# Nanobody design review: bacterial phosphoribosyl-AMP cyclohydrolase

The target is a bacterial protein annotated as phosphoribosyl-AMP cyclohydrolase, possibly a single domain of it.

Target sequence: MIKKTLLLSTLVLTMAGCATSAQGEDSTSTTNETQKETPVITLSDVEEAQQEWAENIIAIGEASLESDEKAEEKALETLENLYAYDDGQVLFKPTKAAEVPFRGTKDEALSYFVGGDIAEDGGFALEPWTDIRFDNHDTILNGDTAISSGVYYFTSGGTNEEVKVEYTFGYIMDEDGDLKIQLHHSSVPFG

Starting nanobody (VHH): QVQLQESGGGLVQAGGSLRLSCTTSGFTLKNYIISWFRQAPGEEREFVGAINVGLDTTDYADSVEGRFTISRDNAKNTFYLQMNSLKTEDTAVYYCARQGGFSDDITNPRNYFVWGQGTQVTVSS

Numbering is sequential along each chain and follows no antibody scheme. The site centres on a glycine-rich target loop running from Gly115 to Trp129. On one side, a helical stretch carrying target Leu65 and Asp68 meets the binder's N-terminus and CDR1. On the other, target Lys96 and Glu161 face CDR3. All structures and binding changes described here are computed predictions, not observations.

## The aromatic contacts and nearby loop positions

As for the first step, Phe27Trp + Leu55Asp, the binder is predicted to end up binding far worse. In the starting template, binder Phe27 rests against target Asp68 and binder Leu55 against target Ala119. The variant has no reliable pose. Extra bulk in CDR1 or a new carboxylate near an acidic loop could each be responsible.

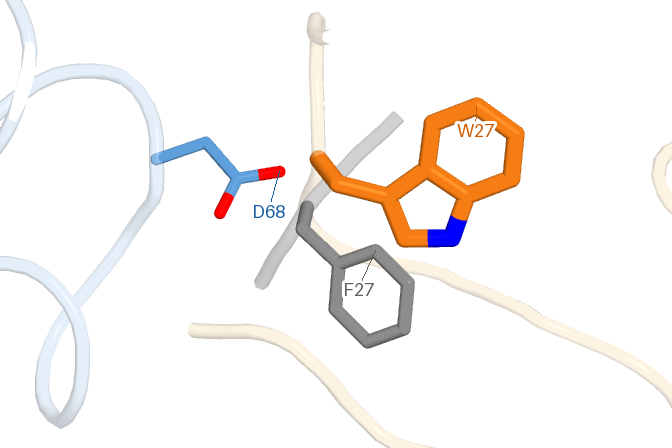
Phe27Trp beside target Asp68, with the old side chain gray, the new one orange and the target blue. Only one of the repeated predictions is pictured each time, with dashes for its possible hydrogen bonds; the description keeps to bonds found in a majority of the models.

The Gly100Arg + Phe113Trp pair leaves predicted affinity about the same and is not adopted. The arginine lies against target Leu126, which the glycine only grazes, and the tryptophan keeps the phenylalanine's contacts with target Glu127, Pro128 and Gly158. CDR1 meanwhile trades several contacts with target Asp68 for others, so gains and losses may cancel.

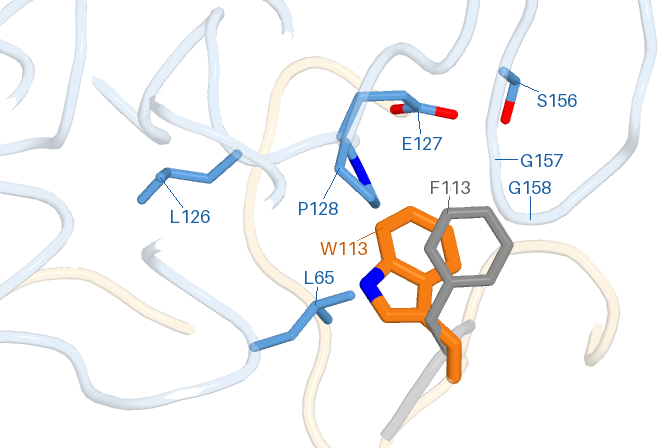
Phe113Trp with target Leu126 to Pro128 and Ser156 to Gly158.

Tyr32Trp + Gly54Trp is modelled as a far worse binder, with no dependable placement on the target. In the template, binder Tyr32 hydrogen-bonds to target Asp68 and touches target Leu126, while binder Gly54 just reaches target Ala119. Losing the hydroxyl and fitting in two large rings are both plausible costs.

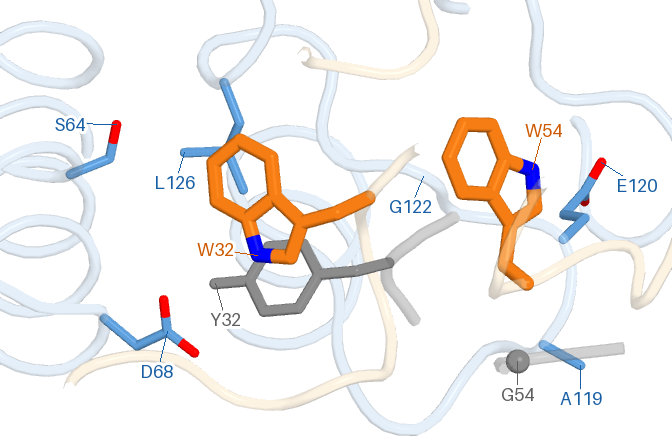
Tyr32Trp + Gly54Trp with target Asp68, Ala119 and Leu126.

## The base and tip of CDR3

From what the model says, Gln99Leu likely enhances binding, and the variant becomes the template. Neither side chain makes lasting contact with the target, so contacts do not explain the gain. Leucine may help support the base of CDR3.

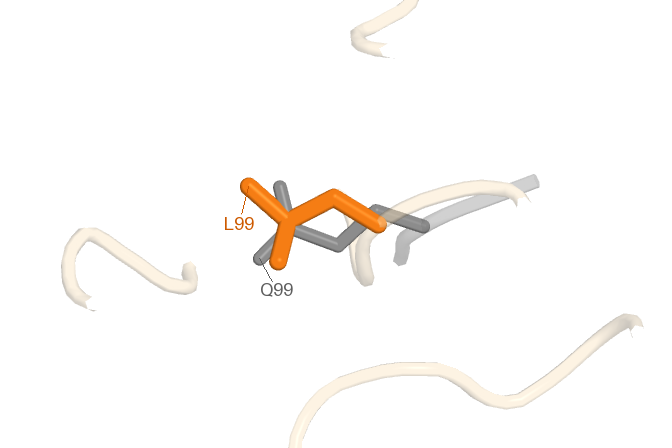
Gln99Leu, with no target residue near enough to draw.

Introducing Ser103Leu into the binder sharply lowers its predicted affinity. The serine hydrogen-bonds to target Glu127 through both backbone and side chain, whereas the leucine sits against target Gly122. Farther away, binder Val2 and Gly26 lose their backbone bonds to the target helix, suggesting that the larger residue shifts the whole binder.

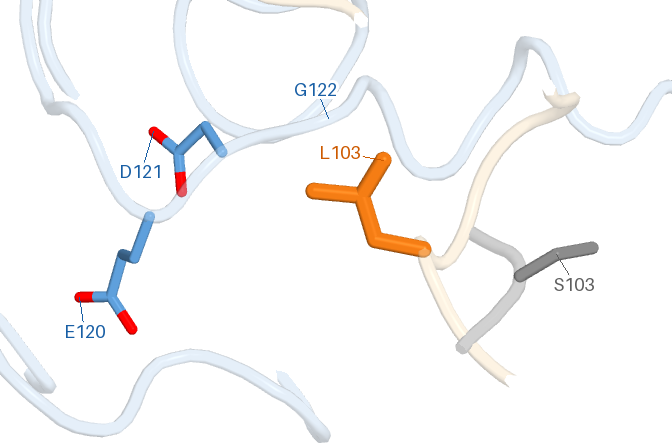
Ser103Leu near target Glu120, Asp121 and Gly122, with the old binder laid onto the new pose.

## CDR1 and CDR2 along the helix and loop

With Lys30Asn, the binder is expected to bind about as before, and the template stays. The lysine only skims the target, while the asparagine hydrogen-bonds to target Asp117. That gain may be offset as binder Thr28 and Tyr32 lose side-chain bonds to target Asp68.

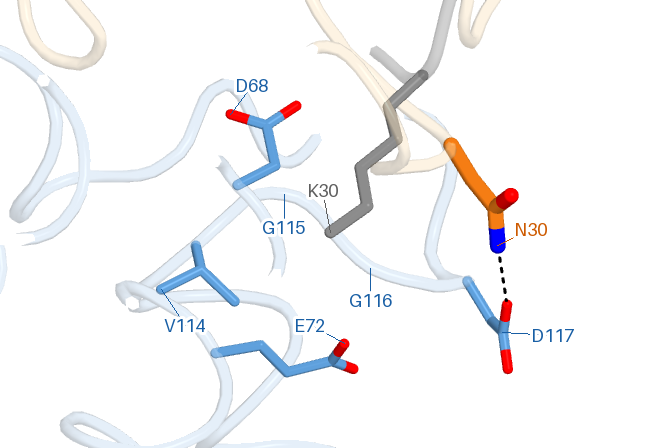
Lys30Asn with target Asp68, Glu72 and Val114 to Asp117.

As for Gly54Pro, the binder ends up binding worse in the prediction. Proline gains contact with target Ala119, but neighbouring binder Leu55 loses its own, and binder Ser103 gives up its backbone bond to target Glu127. This CDR2 turn may need glycine's small size or flexibility, which would also fit the earlier tryptophan variant.

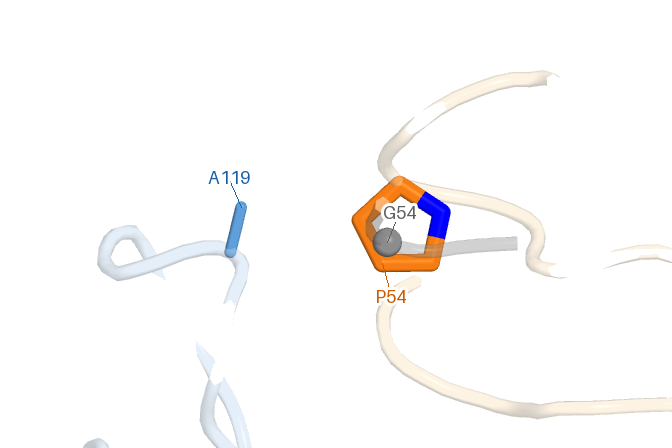
Gly54Pro beside target Ala119.

The Gly26Tyr replacement severely compromises predicted affinity. The glycine forms a backbone-to-backbone hydrogen bond with target Asp68, whereas the tyrosine merely brushes target Glu66 and Asp68. Binder Tyr32 also loses its bond to that aspartate. Having no side chain probably lets the two backbones approach closely.

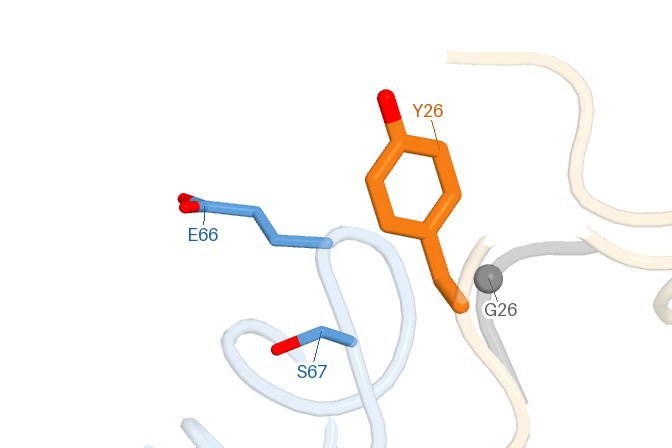
Gly26Tyr beside target Glu66 and Ser67.

Asn31Met + Tyr32His is computed to give a worse binder. Binder Asn31 hydrogen-bonds to the backbone of target Gly116, Ile118 and Asp121, while methionine lies along that loop without those bonds. Histidine keeps the tyrosine's bond to target Asp68 but loses its contact with target Leu126. Either loss could matter.

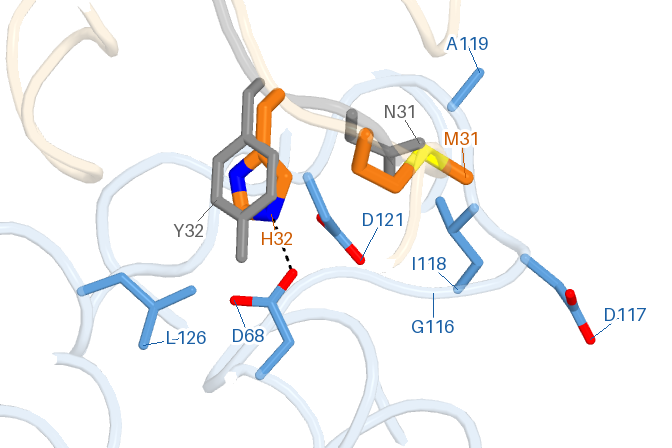
Asn31Met + Tyr32His with target Asp68, Gly116 to Ala119, Asp121 and Leu126.

## CDR3 around target Lys96 and Glu127

According to the model, Gly101Ser + Phe113Gln likely diminishes binding by a wide margin. The glycine's backbone bond to target Leu126 gives way to serine bonds with target Lys96, Phe124 and Glu127. Glutamine also bonds to target Glu127, but gives up the ring's packing against target Pro128, Gly157 and Gly158. Binder Val2 leaves target Leu65, so the new polar contacts seem to come with a poorer overall fit. Neither replacement can be blamed alone.

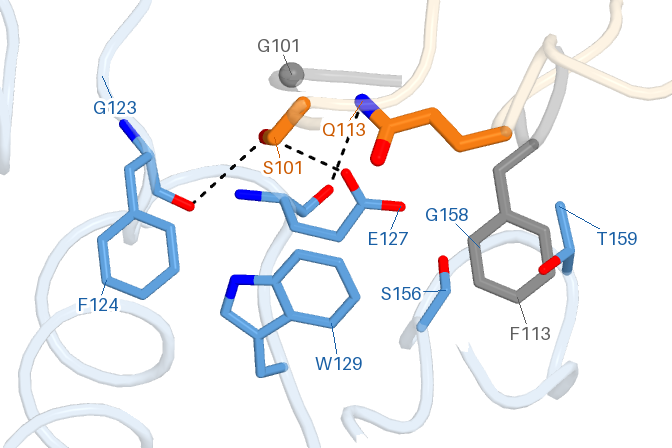
Gly101Ser + Phe113Gln with target Phe124, Glu127, Trp129 and Gly158, with the old binder laid onto the new pose.

Introducing Phe102Trp + Thr107Val raises predicted affinity, and both join Gln99Leu in the template. Tryptophan keeps the phenylalanine's contacts with target Thr95, Lys96, Phe124, Glu127 and Trp129, and also reaches target Val163 and Val165. Binder position 107 has no persistent target contact before or after. Fuller filling of a largely hydrophobic pocket is the likelier explanation, although neither replacement is tested alone. The gain comes despite binder Ser103 losing its bonds to target Glu127.

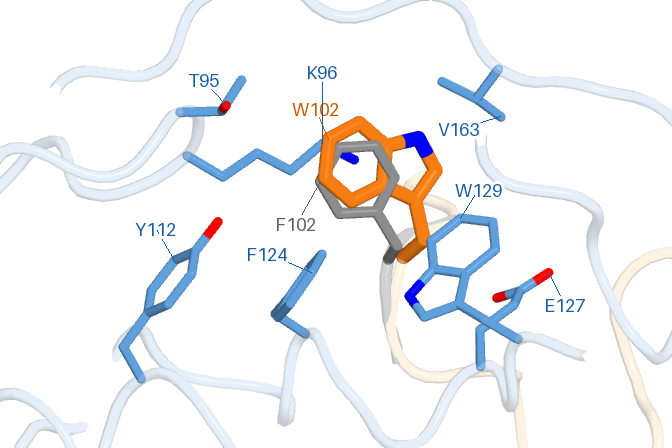
Phe102Trp among target Thr95, Lys96, Tyr112, Phe124, Glu127, Trp129 and Val163.

## CDR1 and the glycine-rich loop

With Ile34Leu, the binder is expected to bind more readily, and the replacement is carried forward. Neither residue steadily touches the target, but binder Lys30 gains a salt bridge to target Glu72 while binder Asn31 loses some packing. A change of shape beneath CDR1 may adjust how the loop is presented.

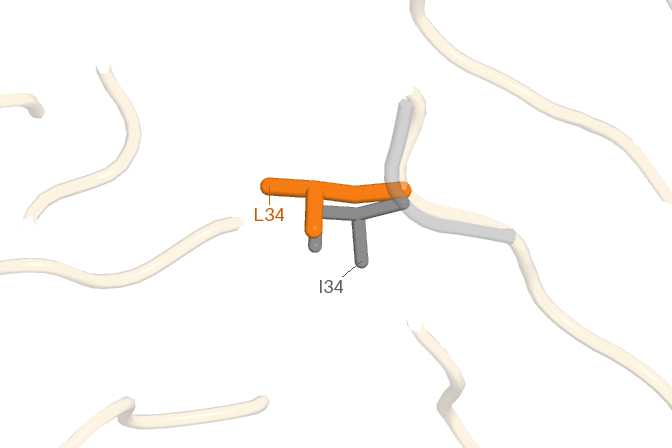
Ile34Leu, with no target residue near enough to draw.

As for Asn31His, predicted binding ends up worse. The asparagine's bonds to the backbone of target Gly116, Ile118 and Asp121 are exchanged for a bond to target Val114 and contact with target Gly115. Binder Lys30 loses those very interactions, so the ring appears to displace a neighbour while leaving its own role unfilled.

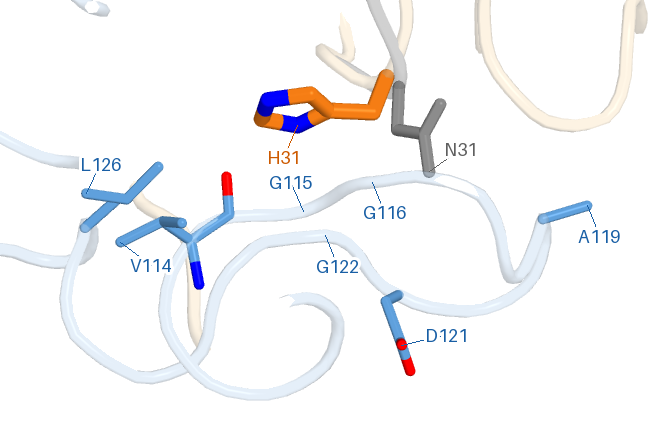
Asn31His with target Val114 to Gly116, Ala119 and Asp121.

## Both sides of the central loop

The Ser103Leu replacement, repeated on the current template, compromises predicted affinity. Here the serine hardly engages the target, and the leucine adds packing and a backbone bond to target Glu127. However, binder Phe27 and Thr28 lose contacts with target Asp68. Lost serine bonds cannot explain both leucine results, and a better inference is that bulk here disturbs the seating of CDR1.

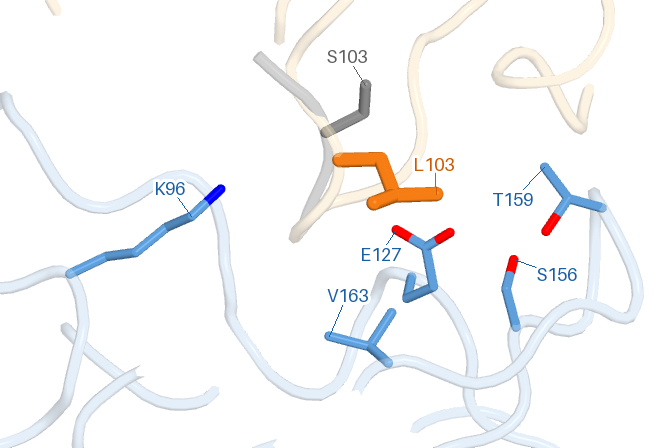
Ser103Leu with target Lys96, Glu127, Ser156, Thr159 and Val163.

Asn31Thr is modelled as a probably neutral change and is not adopted. Threonine keeps the bonds to the backbone of target Gly116 and Asp121, loses the one to target Ile118, and adds packing against target Gly116 and Ala119. Set beside methionine and histidine, it suggests that a compact polar side chain suits this loop.

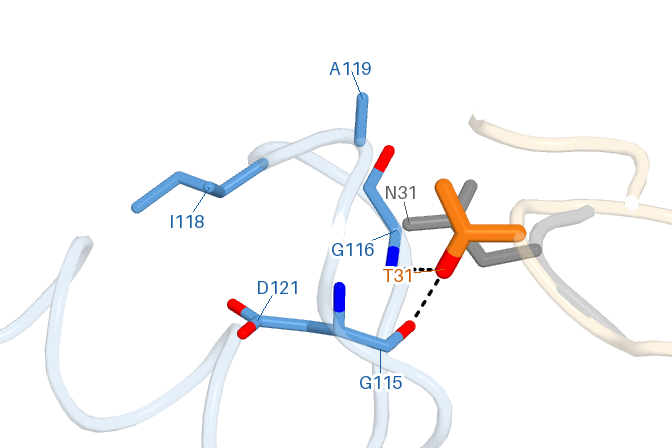
Asn31Thr with target Gly115, Gly116, Ile118, Ala119 and Asp121.

From what the model says, Phe113Tyr likely has little effect on binding, so the template stands. The ring still lies against target Glu127, Pro128 and Gly158, and tyrosine adds hydrogen bonds to target Glu127 and Ser156. Binder Gly101 loses its backbone bond to that glutamate, which may cancel the benefit.

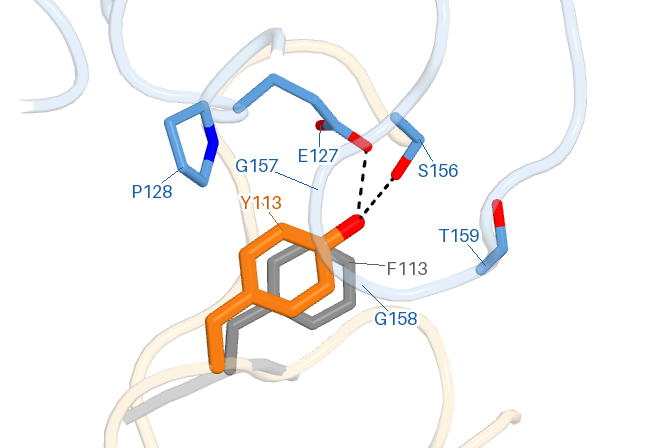
Phe113Tyr with target Glu127, Pro128 and Ser156 to Thr159.

## The whole interface

The best design carries Ile34Leu + Gln99Leu + Phe102Trp + Thr107Val. It is predicted to bind far better than the starting nanobody, with a confidently modelled interface.

Final sequence: QVQLQESGGGLVQAGGSLRLSCTTSGFTLKNYILSWFRQAPGEEREFVGAINVGLDTTDYADSVEGRFTISRDNAKNTFYLQMNSLKTEDTAVYYCARLGGWSDDIVNPRNYFVWGQGTQVTVSS

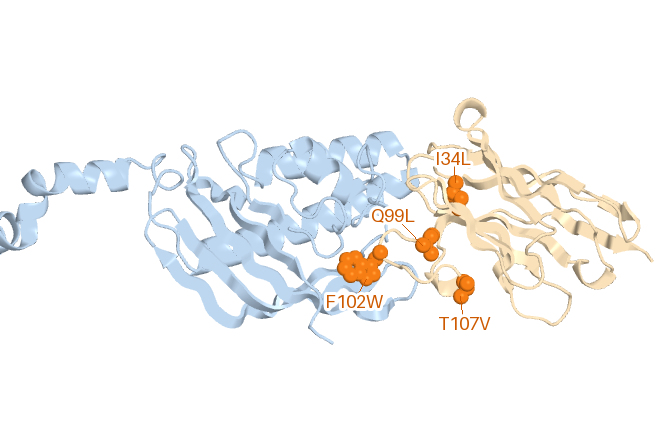
The final complex, with the target pale blue, the binder pale orange and the side chains that differ from the start as orange spheres.

In CDR3, the predictions favor a large aromatic at binder position 102, with tryptophan reaching farthest into the pocket beside target Phe124 and Trp129. Binder position 113 appears to want a ring against target Pro128, and phenylalanine and tyrosine serve about equally. Binder Asp104 and Arg110 form salt bridges with target Lys96 and Glu161 respectively, though neither is varied.

In CDR1, they favor a small hydrogen-bonding residue, asparagine or threonine, at binder position 31. They also favor keeping binder Gly26, Phe27, Thr28 and Tyr32 around target Asp68. Away from direct contact, leucine is preferred at binder positions 34 and 99.

The predictions argue against tyrosine at binder position 26, proline at 54, leucine at 103 and larger residues at 31. Binder Gly101 is also safer kept, although that evidence comes from a paired replacement. Above all, they discourage adding a local contact at the expense of the backbone hydrogen bonds that hold the binder to the target's helix and central loop.